# Reading a nanobody interface on a TH1 domain, one swap at a time

The target is a TH1 domain-containing protein from a eukaryote. TH1 domains are best known from the tails of class I myosins, where they help bind membranes. The binder is a nanobody, a single antibody domain that reaches its target mostly through three loops, CDR1, CDR2 and CDR3.

Target sequence: MPIEENSENDAQNDESTDQVNATSKGDHINVLSHPSLMKIMNKQGDQLVLFADKVLKFTGSGKIKCRILLITDFAVYIVDPDTGSLKRRIALAALDKICVSELNDNFFAVVIPTEYDLLMASTRKNEILYAIKTASDYELEVVSSNRFEYNAASDLVKEIEFEEVEGGIKTRILRK

Starting nanobody: EVQLVESGGGLVQAGGSLRLSCVASGIFFSLLRLAWYRQPPGNERDWVATIKRARTEYADSVKGRFTVSRDNAKNTLYLQMNSLEPEDTATYYCWDKDGDIWGQGTLVTVSS

Folding the sequences together gives this model.
């Protein structure tokens, strides 16, 4: 019989070594095709990808950066999409709450009391919120307000304000 | 985008058993915070049981008689109902708490 039994070397045992299974509906960038992301998750032992896509991140210095937001069964990761370098890993257990406006904008903030907060924007905002809430072991609070503060960096508090205007939503970010 | 579809309801004699199923589509099933509720005719929806990962909780009225479980390979939540009583007659719903998503319900009628 010329057909080899395709038992991929006992490398099938590698499927039991906590390799990340990165296929999911929330994976909009095909994490398996990104060696840097696979390395990050394998190092931590994460097994599931609940969300992965590019988002806008608003830095403490006032810049807007494109980042990969990766949500797993254990953590939220911020990754540079051009270099693949890990910018931040936040354990799901470290999240305090998520802040959003009362309007239909794309902004959300993730509050991390032990470090500093993340202000981001995405057209997939509702999917992201659901992924974070589902992944968290406890019921993560989502707070709605058209004005909320966040710690944009150590010793840097900012406030974001949302106002419904003709033609859309006006957003202002102010240093406090 | 999570959808929940219940099945397994029907008519059963008091003292009998039924197993309800709730098939979920969408996001990773094993992480969902899921619950069973029931609505007796003409009454409000009552909590029955909750499952999150390996943790389960039950309403006092069903402890020892009902068991909630899940099969992650089939994306299915189960409610095994034993020693059924006429008071268990209700429409049974599954619920994804984090998404606030309900199934359409399945009717259980327990005759004496």
């Amino acid at each position: 019989m010329p057909i080899e039994e395709n038992s991929e070397n006992d490398a099938q045992n590698d499927e039991s070594t906590d390799q990340v299974n990165a296929t999911s509906k929330g994976d909009h960038i095909n994490v398996l095709s990104h060696p840097s992301l696979m390395k990050i998750m394998n190092k931590q032992g994460d097994q599931l990808v609940l969300f992965a896509d590019k988002v806008l991140k608003f830095t403490g210095s006032g810049k807007i950066k494109c980042r990969i937001l990766l949500i797993t069964d254990f953590a939220v990761y911020i990754v540079d999409p051009d270099t693949g370098s890990l910018k931040r890993r936040i354990a799901l257990a470290a999240l305090d709450k998520i802040c959003v406006s009362e309007l239909n904008d794309n902004f959300f903030a993730v509050v991390i009391p032990t470090e500093y907060d993340l202000l981001m924007a995405s057209t997939r905002k509702n999917e992201i919120l659901y992924a974070i809430k589902t992944a968290s072991d406890y019921e993560l609070e989502v707070v709605s307000s058209n004005r909320f503060e966040y710690n944009a960096a150590s010793d840097l508090v900012k406030e974001i304000e949302f106002e419904e205007v003709e033609g859309g939503i006006k957003t202002r970010i102010l240093r406090k | 985008e999570v959808q929940l579809v219940e099945s397994g309801g029907g008519l059963v004699q008091a003292g009998g058993s039924l197993r309800l199923s709730c098939v979920a589509s969408g996001i990773f099933f094993s992480l969902l915070r899921l619950a069973w509720y029931r609505q007796p005719p003409g009454n409000e929806r009552d909590w029955v049981a909750t499952i999150k990962r390996a943790r389960t909780e039950y309403a006092d009225s069903v402890k020892g008689r009902f068991t909630v479980s899940r099969d992650n390979a089939k994306n299915t939540l189960y409610l095994q109902m034993n020693s059924l009583e006429p008071e268990d007659t209700a429409t049974y719903y599954c619920w994804d708490k984090d998404g606030d998503i309900w199934g359409q319900g399945t009717l259980v009628t327990v005759s004496s």

Residues are numbered sequentially along each chain, not by an antibody scheme. The structures here are models and the verdicts on binding are computed from them; no experiment stands behind either.

The site on the target has two characters. One side is a greasy patch around Leu48, Val49 and Leu50, with the polar Thr23 and Ser24 nearby. The other runs from the end of a helix (Tyr130, Lys133, Thr134, Ala135) into a loop (Ser136, Asp137, Tyr138, Glu139), and it mixes an aromatic ring, charges and exposed backbone.

Each step alters the working design, the best one so far. Try guessing each outcome once the swap is described.

## 1. Asp98 to Lys

Asp98 sits in the binder's CDR3. It packs against the target's Tyr130 and Lys133, and its backbone hydrogen-bonds to Lys133.

Asp98 to Lys appears strongly detrimental to binding, by the model's prediction, so the working design stays as it was. The model no longer settles on a reliable pose. A likely reason is charge: the swap puts a positive side chain where a negative one had faced the target's positive Lys133.

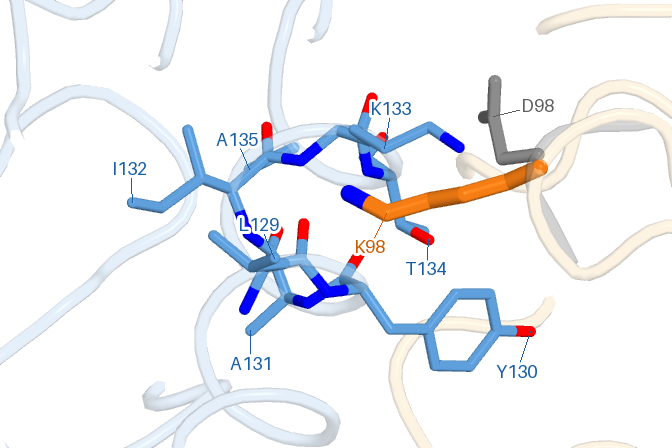
Asp98 to Lys, with the old side chain in gray, the new one in orange and target residues including Tyr130 and Lys133 in blue. Here and below, any dashes link polar atoms that lie close in one sampled model; a bond that most other predictions lack is treated as absent in the text.

## 2. Leu32 to Phe

Leu32, in CDR1, makes only light contact with the target's Tyr130 and Thr134.

The predicted interaction between the target and the Leu32 to Phe variant suffers badly, and the swap is dropped. Again no dependable pose emerges. Phenylalanine is bulkier than leucine, and its ring may not fit the space here.

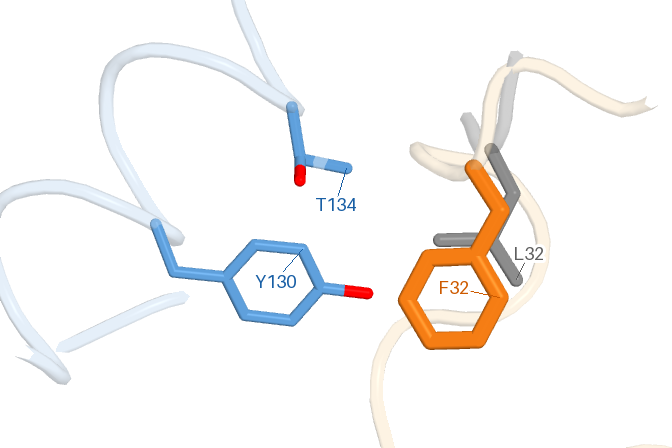
Leu32 to Phe, near the target's Tyr130 and Thr134.

## 3. Ile27 to Asn

Ile27 lies at the start of CDR1 and just grazes the target's Leu50.

As a result of Ile27 to Asn, predicted affinity toward the target is gained, and the variant becomes the working design. The modelled pose shifts, leaving Asn27 lightly touching the target's Asn21, Thr23 and Ser24. Those neighbors are all polar, so a polar side chain plausibly suits them better than a greasy one.

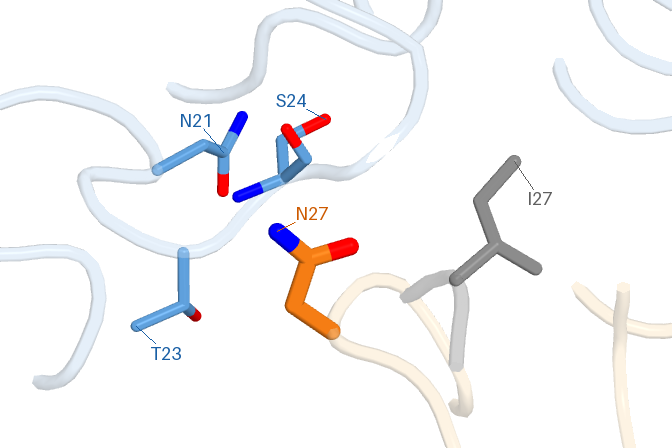
Ile27 to Asn, beside the target's Asn21, Thr23 and Ser24.

## 4. Arg33 to Leu with Arg53 to Tyr

Arg33, in CDR1, uses its side chain to hydrogen-bond to the backbone of the target's Lys133, Ser136, Asp137 and Tyr138, and it packs on Glu139. Arg53, in CDR2, packs on Asp137 and forms a salt bridge with it.

For the double variant, the interface with the target is predicted to bind far worse, so neither swap is kept. The model finds no trustworthy pose. Both swaps remove a positive charge beside acidic target residues, which probably hurts, though the pair can't show which loss matters more.

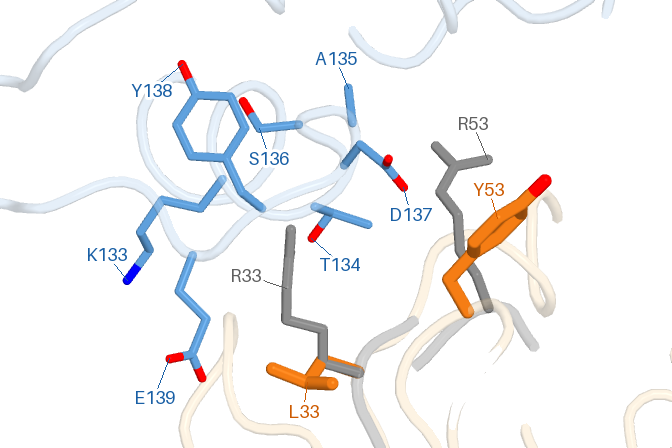
Arg33 to Leu and Arg53 to Tyr, around the target's Asp137, Tyr138 and Glu139.

## 5. Asn27 to His with Ser30 to Thr

Asn27 is the residue introduced in step 3, with its light contacts to Asn21, Thr23 and Ser24. Ser30, also in CDR1, has no lasting contact with the target.

The predicted verdict on Asn27 to His with Ser30 to Thr is reduced binding, and the working design stands. Yet His27 gains contacts: it packs on Thr23 and Ser24, and its side chain hydrogen-bonds to the backbone of Thr23. Thr30 still touches nothing steadily. The contacts don't explain the drop.

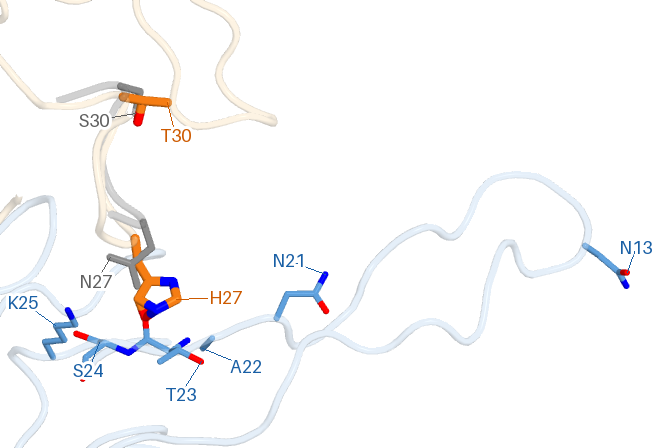
Asn27 to His and Ser30 to Thr, near the target's Asn21, Thr23 and Ser24.

## 6. Arg33 to Lys with Asp98 to Arg

Arg33 holds the backbone of the target's Ser136 to Tyr138 loop, as described in step 4. Asp98 still packs on Tyr130 and Lys133, with its backbone bonded to Lys133.

Together, Arg33 to Lys and Asp98 to Arg appear highly detrimental to predicted binding, and both are discarded. The pose becomes unreliable. Arg98 would bring positive charge toward Lys133, as lysine did in step 1, so it is a plausible culprit. The milder change at position 33 can't be judged from this pair.

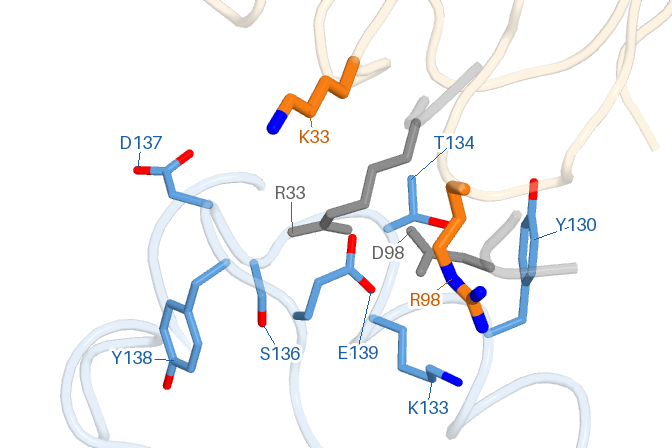
Arg33 to Lys and Asp98 to Arg, with the target's Lys133, Asp137 and Glu139 among the residues drawn.

## 7. Ser30 to Pro with Lys97 to Arg

Ser30 has no steady target contact. Lys97, in CDR3, packs on the target's Glu139 and forms a salt bridge with it.

The modelled interaction between the target and this double variant suffers severely, so the working design is unchanged. Arg97 keeps both the packing and the salt bridge. The pose shifts, however: the side chain of Lys52 in CDR2 gains a hydrogen bond to the backbone of Asp137, while Arg33 loses its packing on Glu139. These changes don't account for so large a fall. Proline's rigidity in CDR1 may contribute, but the pair leaves that open.

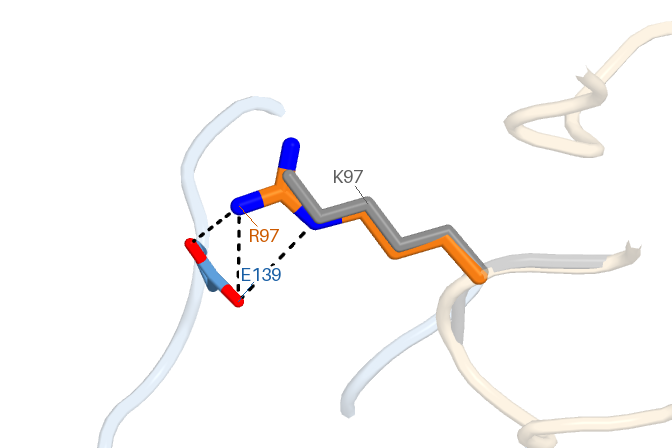
Lys97 to Arg, facing the target's Glu139.

## 8. Asp98 to Glu with Ile101 to Trp

Asp98 makes its usual contacts with Tyr130 and Lys133. Ile101, further along CDR3, has no steady contact with the target.

As a result of Asp98 to Glu with Ile101 to Trp, affinity toward the target is predicted to be gained, and both swaps are carried forward. Glu98 still packs on Tyr130 and Lys133, though the backbone hydrogen bond is gone. Trp101 now packs on Tyr130, and Asn27 reaches Ala22. Against that, Arg33 loses its bonds to the backbone of Ser136 and Asp137, and Lys97 its packing on Glu139. New aromatic contact with Tyr130 may outweigh those losses, but the two swaps aren't separated.

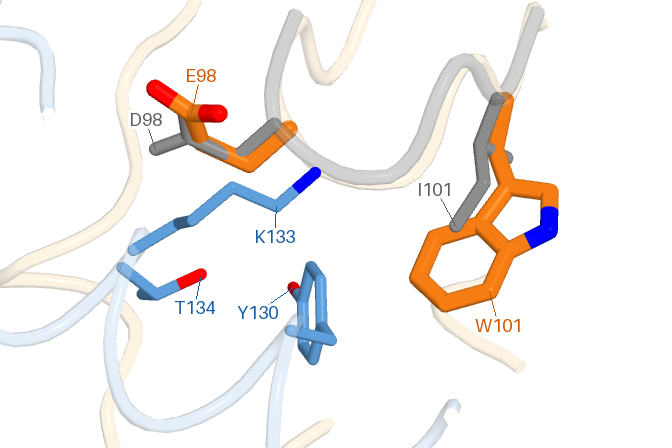
Asp98 to Glu and Ile101 to Trp, by the target's Tyr130, Lys133 and Thr134.

## 9. Leu32 to Ile with Gly99 to Ile

Leu32 and Gly99, in CDR1 and CDR3, both touch the target only lightly: Leu32 at Tyr130 and Thr134, Gly99 at Tyr130.

For this double variant, the interface with the target is expected to bind far worse, and the working design is kept. No dependable pose remains. Replacing glycine, which has no side chain, with isoleucine adds considerable bulk and may cause a clash, but the change at position 32 could share the blame.

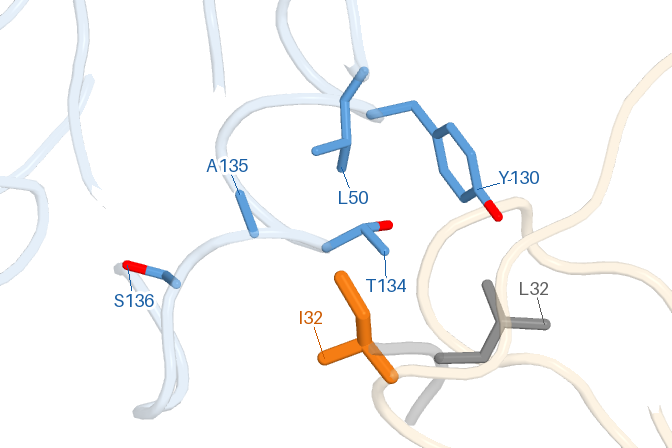
Leu32 to Ile, near the target's Leu50, Tyr130 and Thr134.

## 10. Arg33 to Glu with Asp96 to His

Arg33 currently hydrogen-bonds to the backbone of Tyr138 and packs on Glu139. Asp96, in CDR3, hydrogen-bonds to the target's Tyr130 and packs on it.

The computed verdict on Arg33 to Glu with Asp96 to His is sharply reduced binding, so neither is adopted. The pose is lost. Glu33 would set a negative charge near the target's own Glu139, a likely source of repulsion, though the histidine may also do harm.

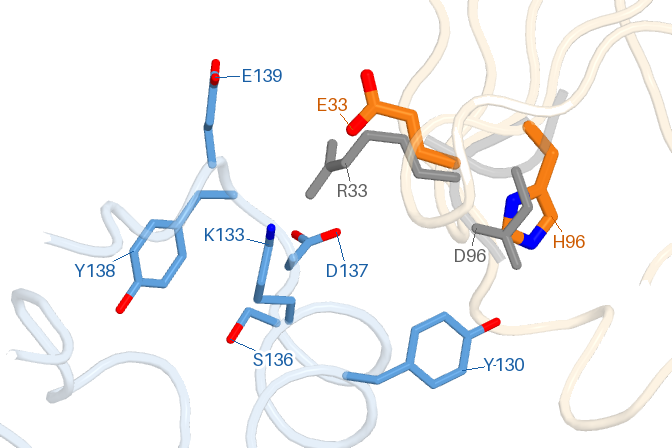
Arg33 to Glu and Asp96 to His, with the target's Tyr130, Tyr138 and Glu139 among the residues drawn.

## 11. Arg53 to Glu with Arg55 to Leu

Both arginines are in CDR2, and both form salt bridges with the target's Asp137. Arg53 also packs on Asp137 and hydrogen-bonds to the backbone of Ala135, while Arg55 hydrogen-bonds to the backbone of Asp137.

Arg53 to Glu with Arg55 to Leu appears, in the model, profoundly detrimental to binding, and the working design stays put. No reliable pose is found. Two positive partners of Asp137 vanish and one turns negative, so lost attraction and new repulsion are the probable causes.

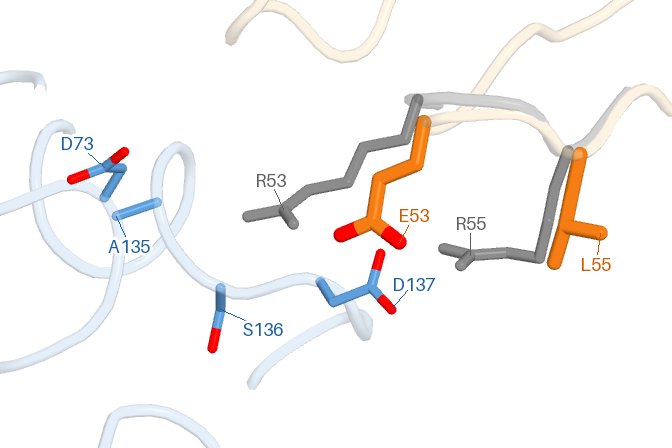
Arg53 to Glu and Arg55 to Leu, around the target's Ala135, Ser136 and Asp137.

## 12. Phe28 to Leu with Ala54 to Glu

Phe28, in CDR1, packs on the target's Leu50, Tyr130 and Thr134. Ala54, in CDR2, has no steady contact.

The interaction between the target and this double variant benefits, according to the prediction, and it becomes the working design. Leu28 keeps only the packing on Leu50, and Glu54 touches nothing steadily. Arg33 recovers a hydrogen bond to the backbone of Ser136. That may help, but the contacts don't clearly explain the gain, nor show which swap brings it.

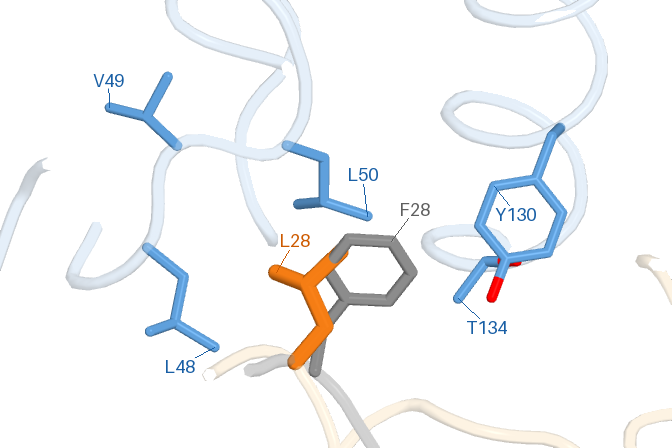
Phe28 to Leu, over the target's Leu50, Tyr130 and Thr134.

## 13. Leu31 to Val with Asp96 to Thr

Leu31, in CDR1, packs on the target's Leu48, Leu50 and Asp73. Asp96 hydrogen-bonds to Tyr130.

As a result of Leu31 to Val with Asp96 to Thr, much predicted affinity toward the target is lost, and both swaps are rejected. The model can't place the variant reliably. Valine is smaller than leucine and may fill the greasy patch less well, while threonine lacks aspartate's charge. Either could matter.

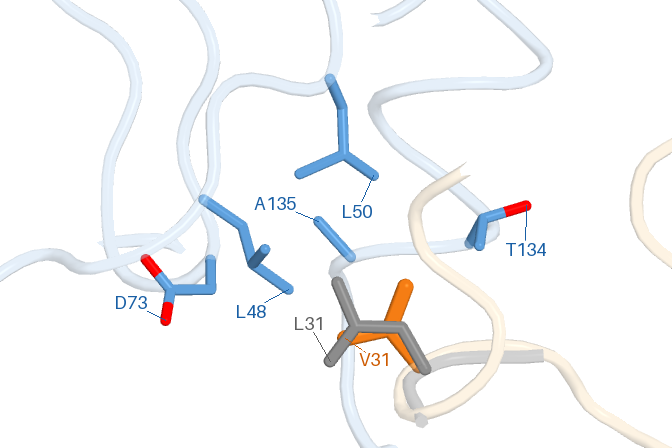
Leu31 to Val, against the target's Leu48, Leu50 and Asp73.

## 14. Asn27 to Ile with Lys97 to Glu

Asn27 now packs on the target's Ser24. Lys97 packs on Glu139 and holds its salt bridge.

For this double variant, the interface with the target is modelled to bind worse, so the working design continues unchanged. Ile27 packs on Ala22, Thr23 and Ser24, but Glu97 sits close to Glu139 with the same charge. Arg33 also loses its hydrogen bonds to the backbone of Ser136 and Tyr138, and Leu31 trades Asp73 for Thr134. Repulsion at Glu139 is a natural suspect, though not an isolated one.

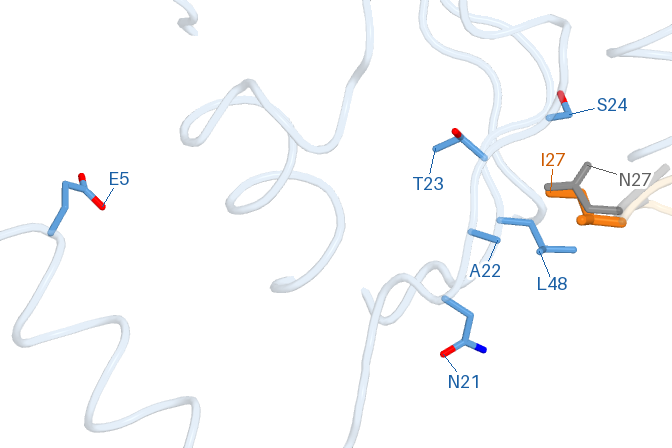
Asn27 to Ile, near the target's Ala22, Thr23 and Ser24.

## 15. Gly99 to Val

Gly99, in CDR3, brushes the target's Tyr130.

The predicted verdict on Gly99 to Val is greatly reduced binding, and glycine stays. No trustworthy pose survives. This time the position is tested alone, and the likely problem is the added bulk of a side chain where there was none.

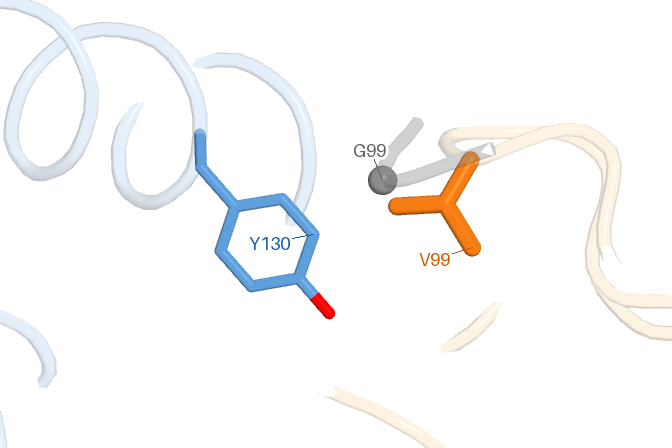
Gly99 to Val, beside the target's Tyr130.

## 16. Asn27 to Val

Asn27 packs on the target's Ser24.

Asn27 to Val appears detrimental to binding in the prediction, so asparagine is retained. Val27 packs on both Ala22 and Ser24, so more contact doesn't mean a better score here. A greasy side chain may simply suit this largely polar stretch less well.

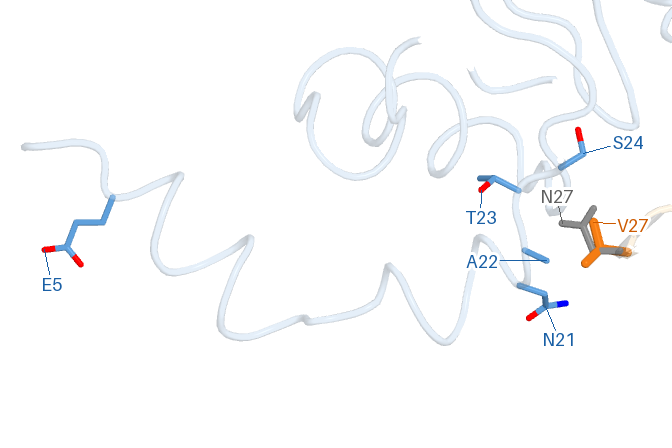
Asn27 to Val, near the target's Ala22, Thr23 and Ser24.

## The design that comes out ahead

The overall best is the working design from step 12, predicted to bind far better than the start. It carries Asn27, Leu28, Glu54, Glu98 and Trp101.

Final nanobody: EVQLVESGGGLVQAGGSLRLSCVASGNLFSLLRLAWYRQPPGNERDWVATIKRERTEYADSVKGRFTVSRDNAKNTLYLQMNSLEPEDTATYYCWDKEGDWWGQGTLVTVSS

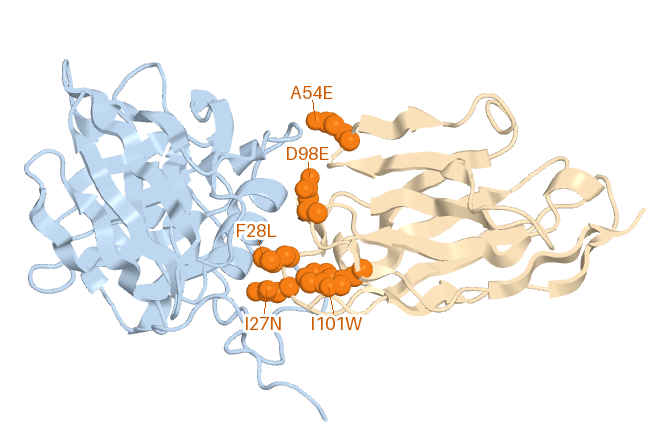
The whole final complex, target in pale blue and binder in pale orange, with the side chains that differ from the start as orange spheres.

## What this target wants from a binder

The predictions favor positive charge against the target's acidic loop. Arg53 and Lys97 pair with Asp137 and Glu139, while Arg33 and Arg55 hold the loop's backbone. Avoid acidic residues at 33, 53 and 97. Every swap at these four positions came with another, so their separate weights are uncertain; Lys97 to Arg even kept its salt bridge in a variant that failed.

Around Tyr130 and Lys133, the needs reverse. Position 98 favors an acidic side chain: lysine alone did great predicted harm, while glutamate belongs to an improved pair. Glu98 does lie near Glu139, a possible remaining strain. Asp96 is best kept for its bond to Tyr130, though both of its replacements were tested in pairs. Trp101 adds aromatic packing on Tyr130, with its share of the gain unproven. Position 99 should stay glycine, since valine alone was very costly.

On the greasy side, Leu31 and Leu28 cover Leu50, and Leu31 also covers Leu48. Keep leucine at 32 as well, where phenylalanine alone failed despite the residue's slight contact. At 27, asparagine is favored over isoleucine and valine, each tested alone against it. The broader lesson is to match charge and size to each part of the site, and not to judge a swap by how many contacts it adds.